The binder covered a surface of a putative Holliday junction resolvase from a viral metagenome, made up of strands bearing hydrophobic side chains and bordered by loops, helices and several charged residues.

Target sequence: MASKYSQGRAFEWKVRDDLRSKGYDVGRTAGSKSPIDLFAVPRTGTGLLFVQCKLGSMSKAEKIVFYQFSTRAGADCLLATRRKEGRKYVIVYERIVFTGEAVECKISGRLTGPSKM

Starting sequence of the 66-residue minibinder: MSEIQRLLALADLAKESFPGNPSEFKSFLRELARLIRRKAKRQGGATLRQARKALRRIRRDARRFQ

All structures and binding outcomes described here were computational predictions, not experimental measurements. Mutations always refer to the binder, as do residues not identified as the target's.

At the start, helix 1 placed L10 against target F39 and F50, and L13 against target F69, R72 and A73. In the following loop, F18 touched target T29 and S34. Helix 2 laid F28, E31 and L35 around target F39, while R38 and R42 formed salt bridges with target D25. Each step was made from, and compared with, the best sequence so far, called the working design.

Given E3K/L10F/F18I/E31S in step 1, the model expected diminished binding. The variant could not be placed reliably, so its contacts were unknown. The mutations reversed a charge beside target T46 and G47, reshaped two hydrophobic side chains and shortened the residue lying on target G27 and F39, but their effects could not be separated.

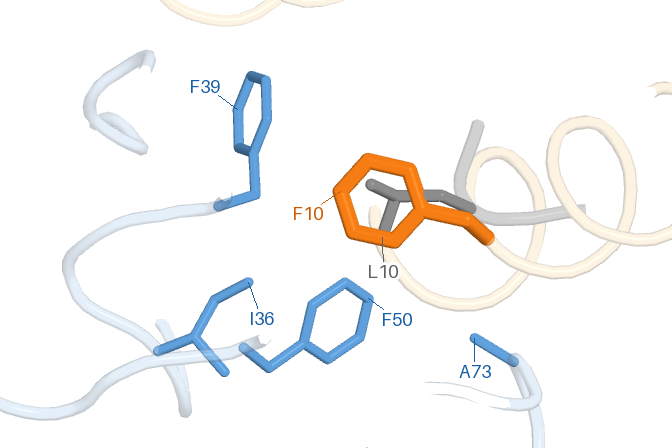
L10F beside target I36, F39, F50 and A73, with the old side chain in gray, the new one in orange and target residues in blue. Only one of the repeated predictions is pictured each time, with dashes for its possible hydrogen bonds; the description keeps to bonds found in a majority of the models.

In step 2, the predicted effect of L35W on affinity was detrimental. L35 had rested against target D25, F39 and V41, and no dependable complex emerged with tryptophan. The large indole ring may not have fitted between helix 2 and the strands.

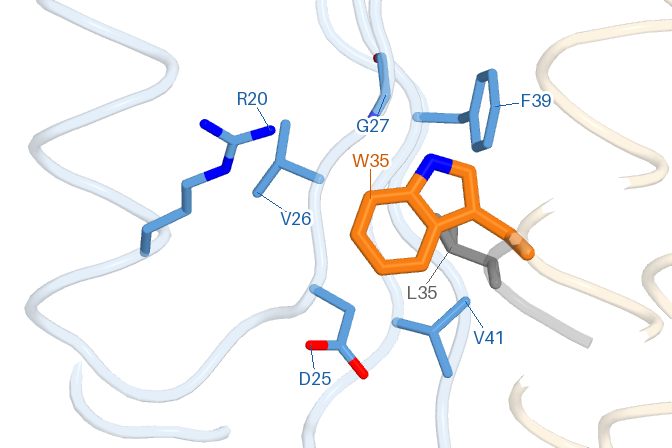
L35W with target R20, D25, V26, G27, F39 and V41.

Bearing L10Y/N21F/L35I/R38K in step 3, the binder was predicted to bind far more strongly, and it became the working design. In a shifted pose, Y10 lay against target V41, G47 and L48 and hydrogen-bonded to the backbone of that glycine. F21 met target P35, whereas N21 had lacked a steady partner. I35 retained target D25 and F39, while K38 only grazed the aspartate, and S17 gained hydrogen bonds to the backbone of target F69 and A73. The new aromatic contacts plausibly helped, although no single mutation could be credited.

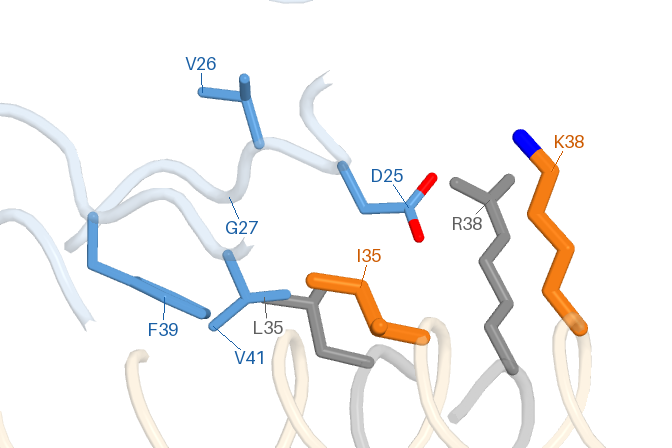
L35I and R38K with target D25, V26, G27, F39 and V41.

With F18E included in step 4, the binder was expected to fall far short of the working design. F18 had by then settled against target P35, I36 and F69, a nonpolar patch poorly suited to a carboxylate. Glutamate found no lasting contact, the binder moved, and Y10 lost its hydrogen bond to target G47.

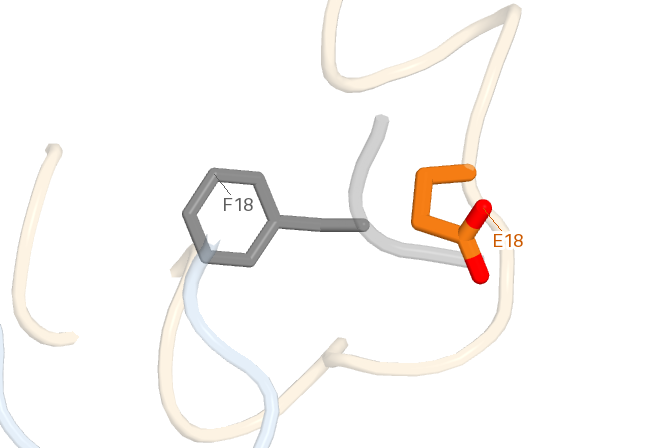
F18E, with the old binder laid onto the new pose and no target residue near enough to draw.

For S17A/F18K/E24Q/I35L, in step 5, the model anticipated greatly diminished binding. It gave no trustworthy arrangement of the chains. The set removed the hydroxyl of S17, put a charge in place of the F18 ring, and altered the residues touching target S34 and D25. A cost at position 18 would agree with step 4, but was not isolated here.

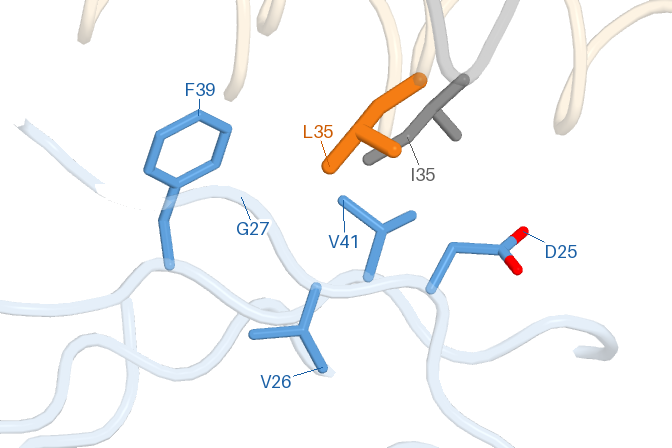
I35L with target D25, V26, G27, F39 and V41.

The computed effect of F21K on affinity, in step 6, was unfavorable. Lysine did not maintain the contact that phenylalanine had made with target P35, and as the binder shifted, Y10 left target V41 and met target T29. An aromatic face packs well on a proline ring, which a flexible, charged chain probably could not imitate.

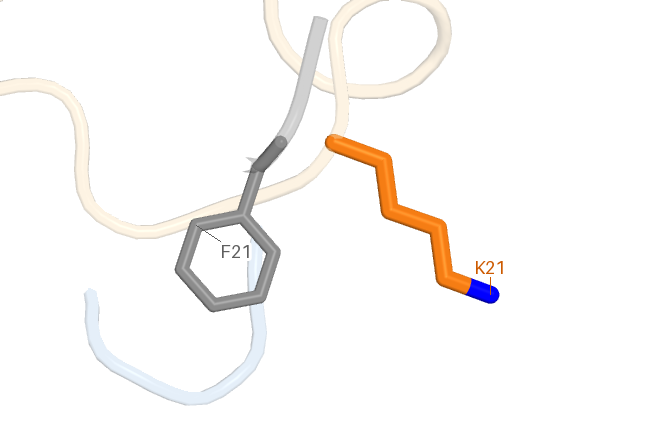
F21K, with the old binder superposed on the new pose and no target residue within drawing range.

Carrying E3R/Y10D/L13F/E31H in step 7, the binder bound far less strongly in the model. Its position was uncertain, leaving only the old contacts as a guide. Y10D exchanged a ring lying against target V41 and L48 for a short acid, a plausible liability, though the other mutations may also have contributed.

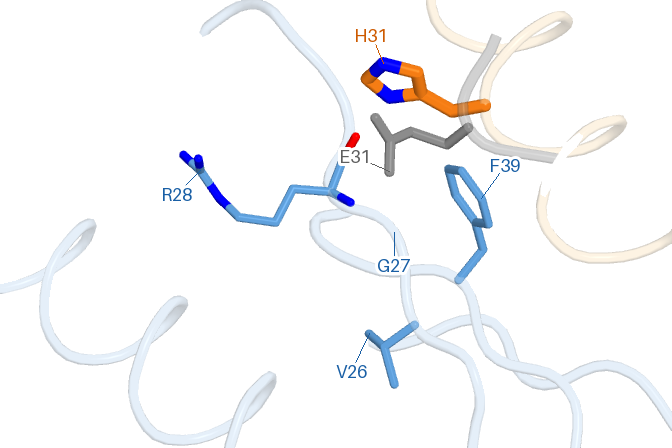
E31H with target V26, G27, R28 and F39.

Once F21H/E24Q/E31H/R34L was included, in step 8, the binder was predicted to trail the working design by a wide margin. Positions 21 and 24 both lost target P35 and merely brushed the neighboring loop. L34 escaped the like charge of target R20, but gave up the hydrogen bond from R34 to the backbone of target V26. A new bond from H31 to the backbone of target R28 apparently did not compensate.

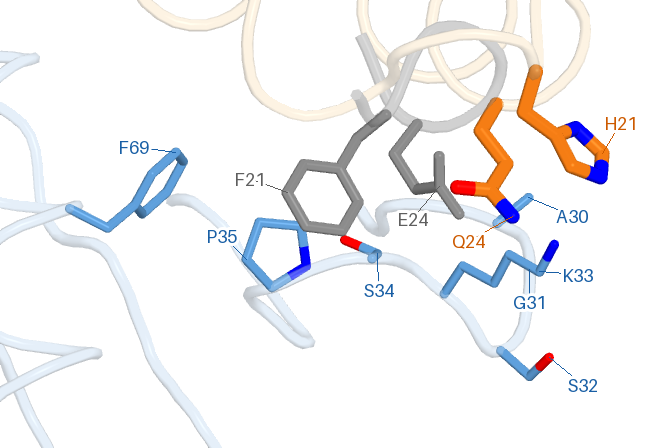
E24Q and F21H with target A30 through P35 and F69.

Given E3W/S27R/E31R/I35L in step 9, the model expected much weaker binding. The pose changed, W3 found no steady partner, and R27 lost the serine's hydrogen bond to the backbone of target A30. R31 bonded to the backbone of target R28 but brought a like charge close to it. L35 touched more of the strands than I35 had, showing that broader local contact need not mean a better design.

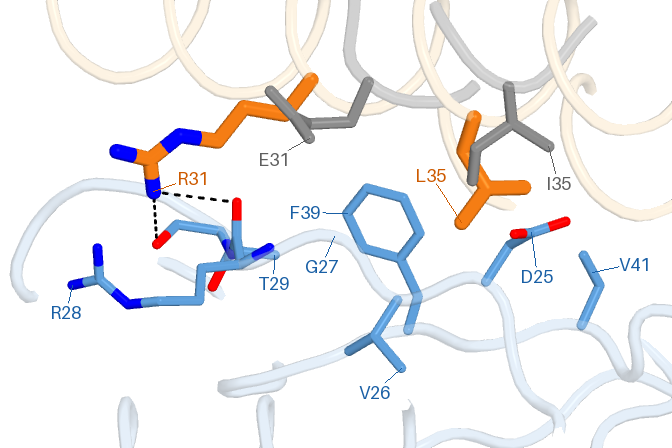
I35L and E31R with target D25 through T29, F39 and V41.

In step 10, the modelled effect of F18I/E24L/F28I/E31H on affinity was strongly detrimental. Of the patch covered by F18, isoleucine retained only target F69, and S17 lost its hydrogen bond to that residue. L24 spread over target T29, P35, I36 and F69, and I28 exchanged target T29 for F50. Aliphatic packing may have been a poor substitute for the two rings, although E31H confounded that reading.

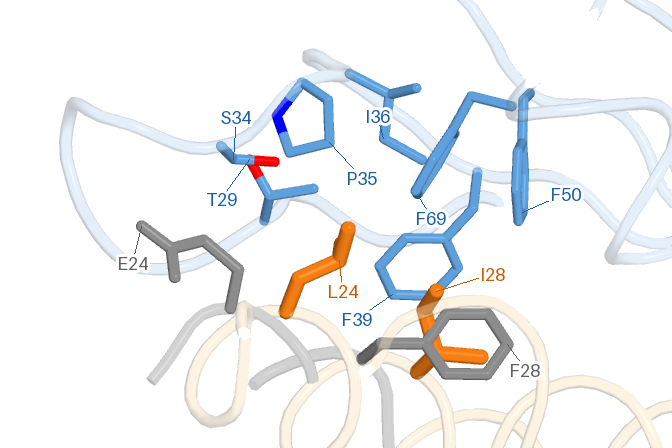
E24L and F28I with target T29, S34, P35, I36, F39, F50 and F69.

Bearing E31R alone in step 11, the binder was predicted to bind much less strongly. Arginine still lay against target G27 and F39, but its charge now sat near target R20, and R34 lost its hydrogen bond to target V26. With the packing partners preserved, charge reversal in a basic neighborhood was the likeliest explanation.

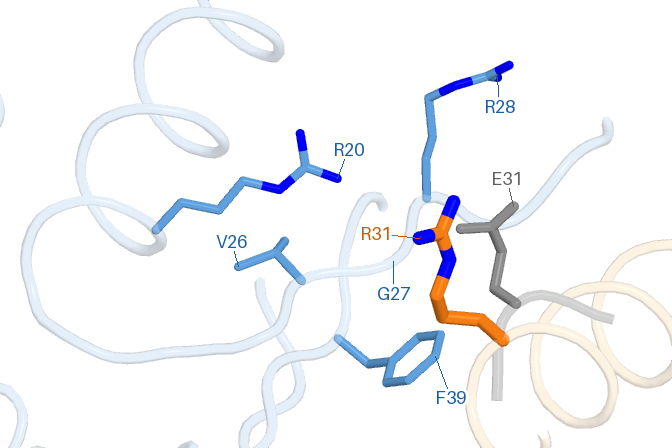
E31R with target R20, V26, G27, R28 and F39.

With F21L in place in step 12, the binder was expected to underperform the working design severely. Like lysine before it, leucine failed to hold target P35, the pose moved, and Y10 lost its bond to target G47. Hydrophobicity alone thus seemed insufficient, suggesting a need for the ring's shape or reach. The contacts did not explain why leucine fared worse than lysine.

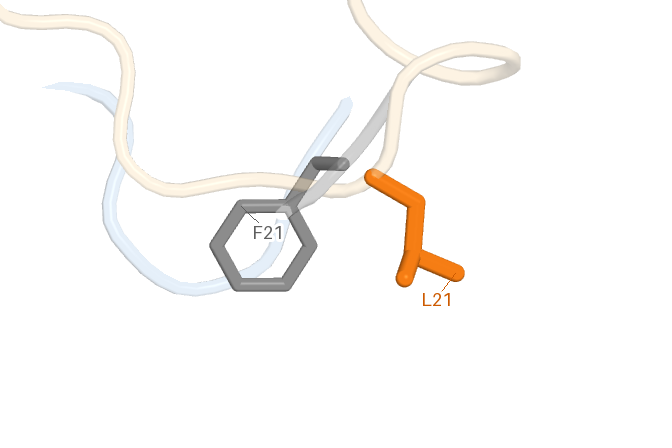
F21L, with the old binder laid onto the new pose and no target residue close enough to show.

For L7K, in step 13, the model forecast sharply diminished binding. L7 had rested on target V41, and the variant had no well-defined placement. Lysine would have been costly to strip of water against a valine, so this small hydrophobic contact probably mattered more than its size suggested.

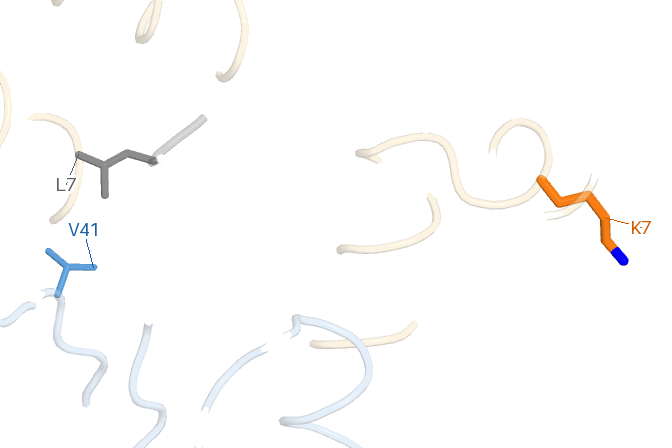
L7K beside target V41, with the variant laid onto the earlier design's pose.

The predicted effect of L13M/A14W/E31N/K39W on affinity, in step 14, was highly unfavorable. In an altered pose, M13 lost the leucine's contact with target A73, and W14 only skimmed target T29 and S34. N31 kept the glutamate's packing partners and bonded to the backbone of target R28. W39 gave up the lysine's salt bridge to target D25 and hydrogen bond to target R43, gaining nothing steady in return. The added bulk had produced little packing.

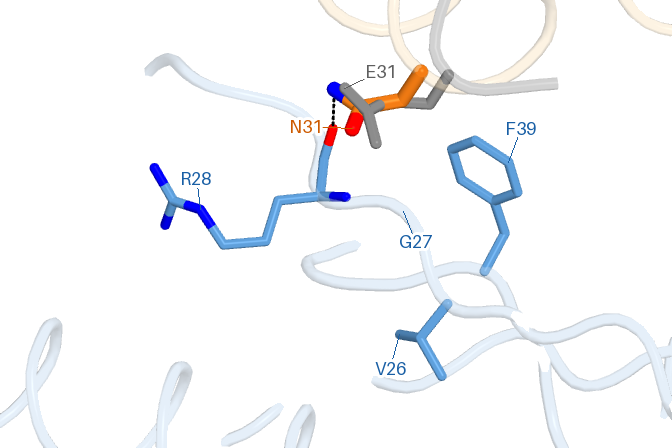
E31N with target V26, G27, R28 and F39.

Carrying L7E/L13Y/E31A/I35R in step 15, the binder was computed to bind far more weakly. No reliable complex was obtained. Charges had replaced L7 and I35, which had covered target V41 and F39 respectively, and burying them was a probable cost, though not separable from the other changes.

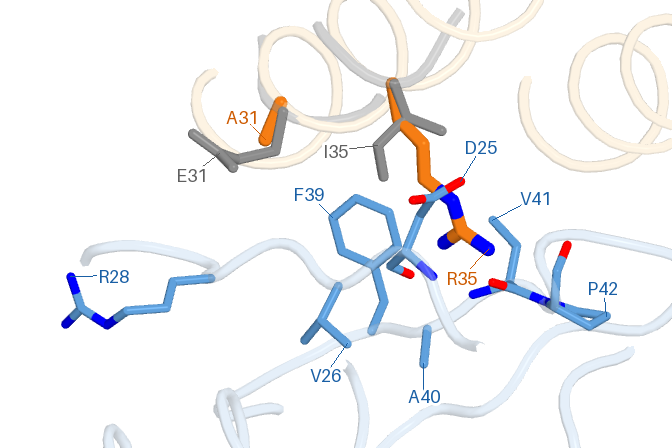
I35R and E31A near target D25, R28, F39 and V41, with the variant laid onto the earlier design's pose.

With K39F included in step 16, the binder was predicted to outbind the working design, and the mutation was carried forward. Lysine's salt bridge to target D25 and hydrogen bond to the backbone of target R43 gave way to packing against target V41 and T46. The binder shifted, and E3 reached the same two residues and bonded to the backbone of target G47, a bond that Y10 lost. Covering nonpolar surface, together with this rearrangement, apparently outweighed the lost polar contacts.

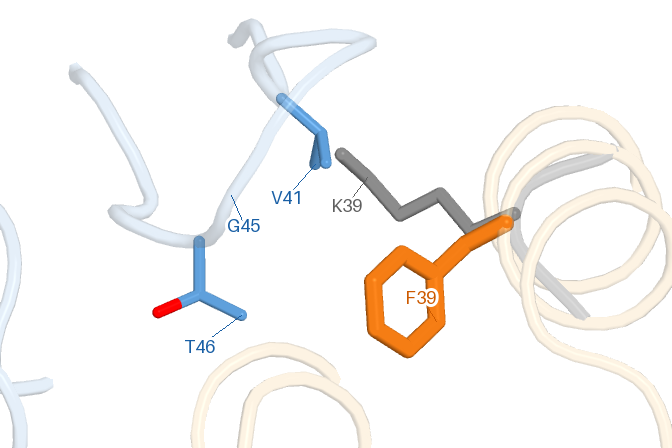
K39F with target V41, G45 and T46, the old binder laid onto the new pose.

Given S17A in step 17, the model expected diminished binding relative to the new working design. Serine had only lightly touched target K33 and P35, and alanine still grazed the lysine. Farther away, binder F39 lost target T46, while R6 gained a bond to the backbone of target G74. These small changes did not clearly account for the result.

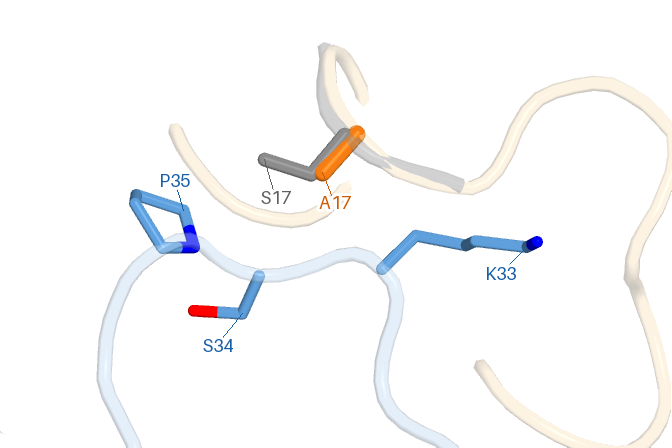
S17A with target K33, S34 and P35.

In step 18, the expected effect of E3W/F28M/L32M/F39E on affinity was severely detrimental. The model could not settle on a placement. E3W replaced a residue hydrogen-bonded to the backbone of target G47 and L48, and F39E put an acid where the ring had covered target V41 and T46. Either could have been costly, as could the methionines replacing contacts with target T29 and F39.

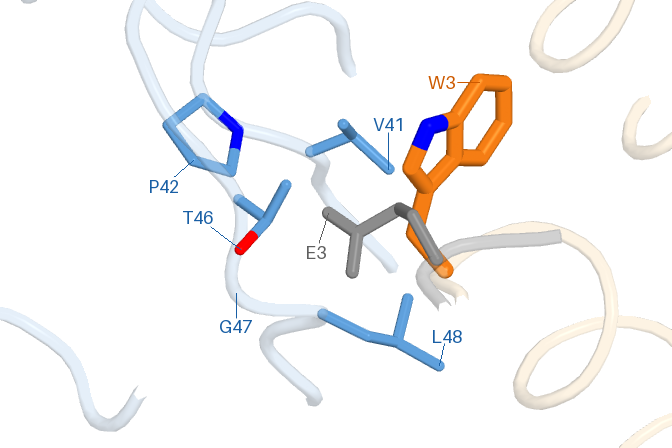
E3W near target V41, P42, T46, G47 and L48, with the variant laid onto the earlier design's pose.

Bearing A9W/L13D/S17D/L32I in step 19, the binder was predicted to bind far less strongly. W9 added target R72 to the alanine's contact with target A73, D17 made a main-chain hydrogen bond with target K33, and I32 stayed on target F39. D13 formed a salt bridge with target R72, but E16 lost its own, and the leucine's packing against target F69 and A73 disappeared. The variant seemed to have surrendered hydrophobic contact merely to exchange one salt bridge for another.

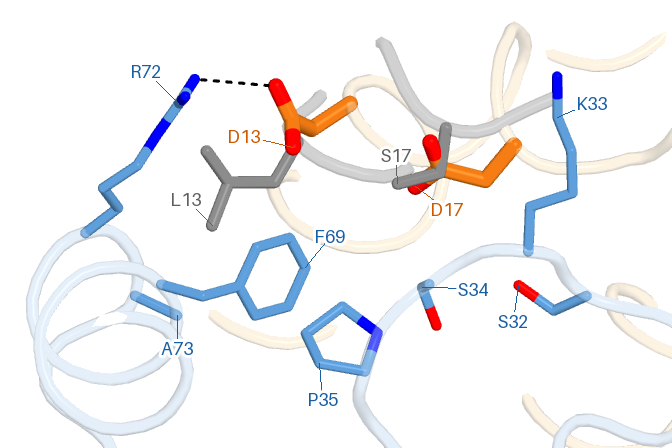
L13D and S17D with target S32 through P35, F69, R72 and A73.

The best design overall was that of step 16, which carried L10Y/N21F/L35I/R38K/K39F. It was predicted to bind far better than the starting design, and its interface was modelled with confidence.

Final sequence: MSEIQRLLAYADLAKESFPGFPSEFKSFLRELARIIRKFAKRQGGATLRQARKALRRIRRDARRFQ

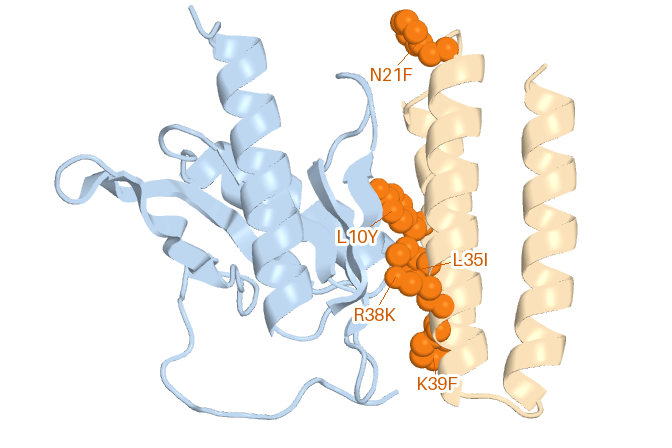
The whole final complex, with the target in pale blue, the binder in pale orange and side chains that differ from the start as orange spheres.

Taken together, the predictions favored hydrophobic cover of the target's strands and adjoining helix. In the final complex, aromatic Y10 lay on target I36, F39 and F50, and binder F39 on target V41 and T46. Aliphatic side chains filled in around them, with L7 on target V41 and L48, L13 on target F69, R72 and A73, and L32 and I35 on target F39. Phenylalanine was preferred at loop positions 18 and 21, although both were tested before the shift that moved them from target P35 to target K33. Serine was preferred to alanine at position 17, for unclear reasons.

Polar residues completed the favored interface. E3 bonded to the backbone of target G47 and L48, E31 to that of target R28, and R34 to that of target V26, while E16 paired with target R72, and K38 and R42 with target D25. Single mutations argued against lysine at position 7, glutamate at 18, lysine or leucine at 21, arginine at 31 and tryptophan at 35. Combined mutations suggested, less directly, also avoiding acids at positions 10, 13 and 39, where the predictions favored nonpolar packing.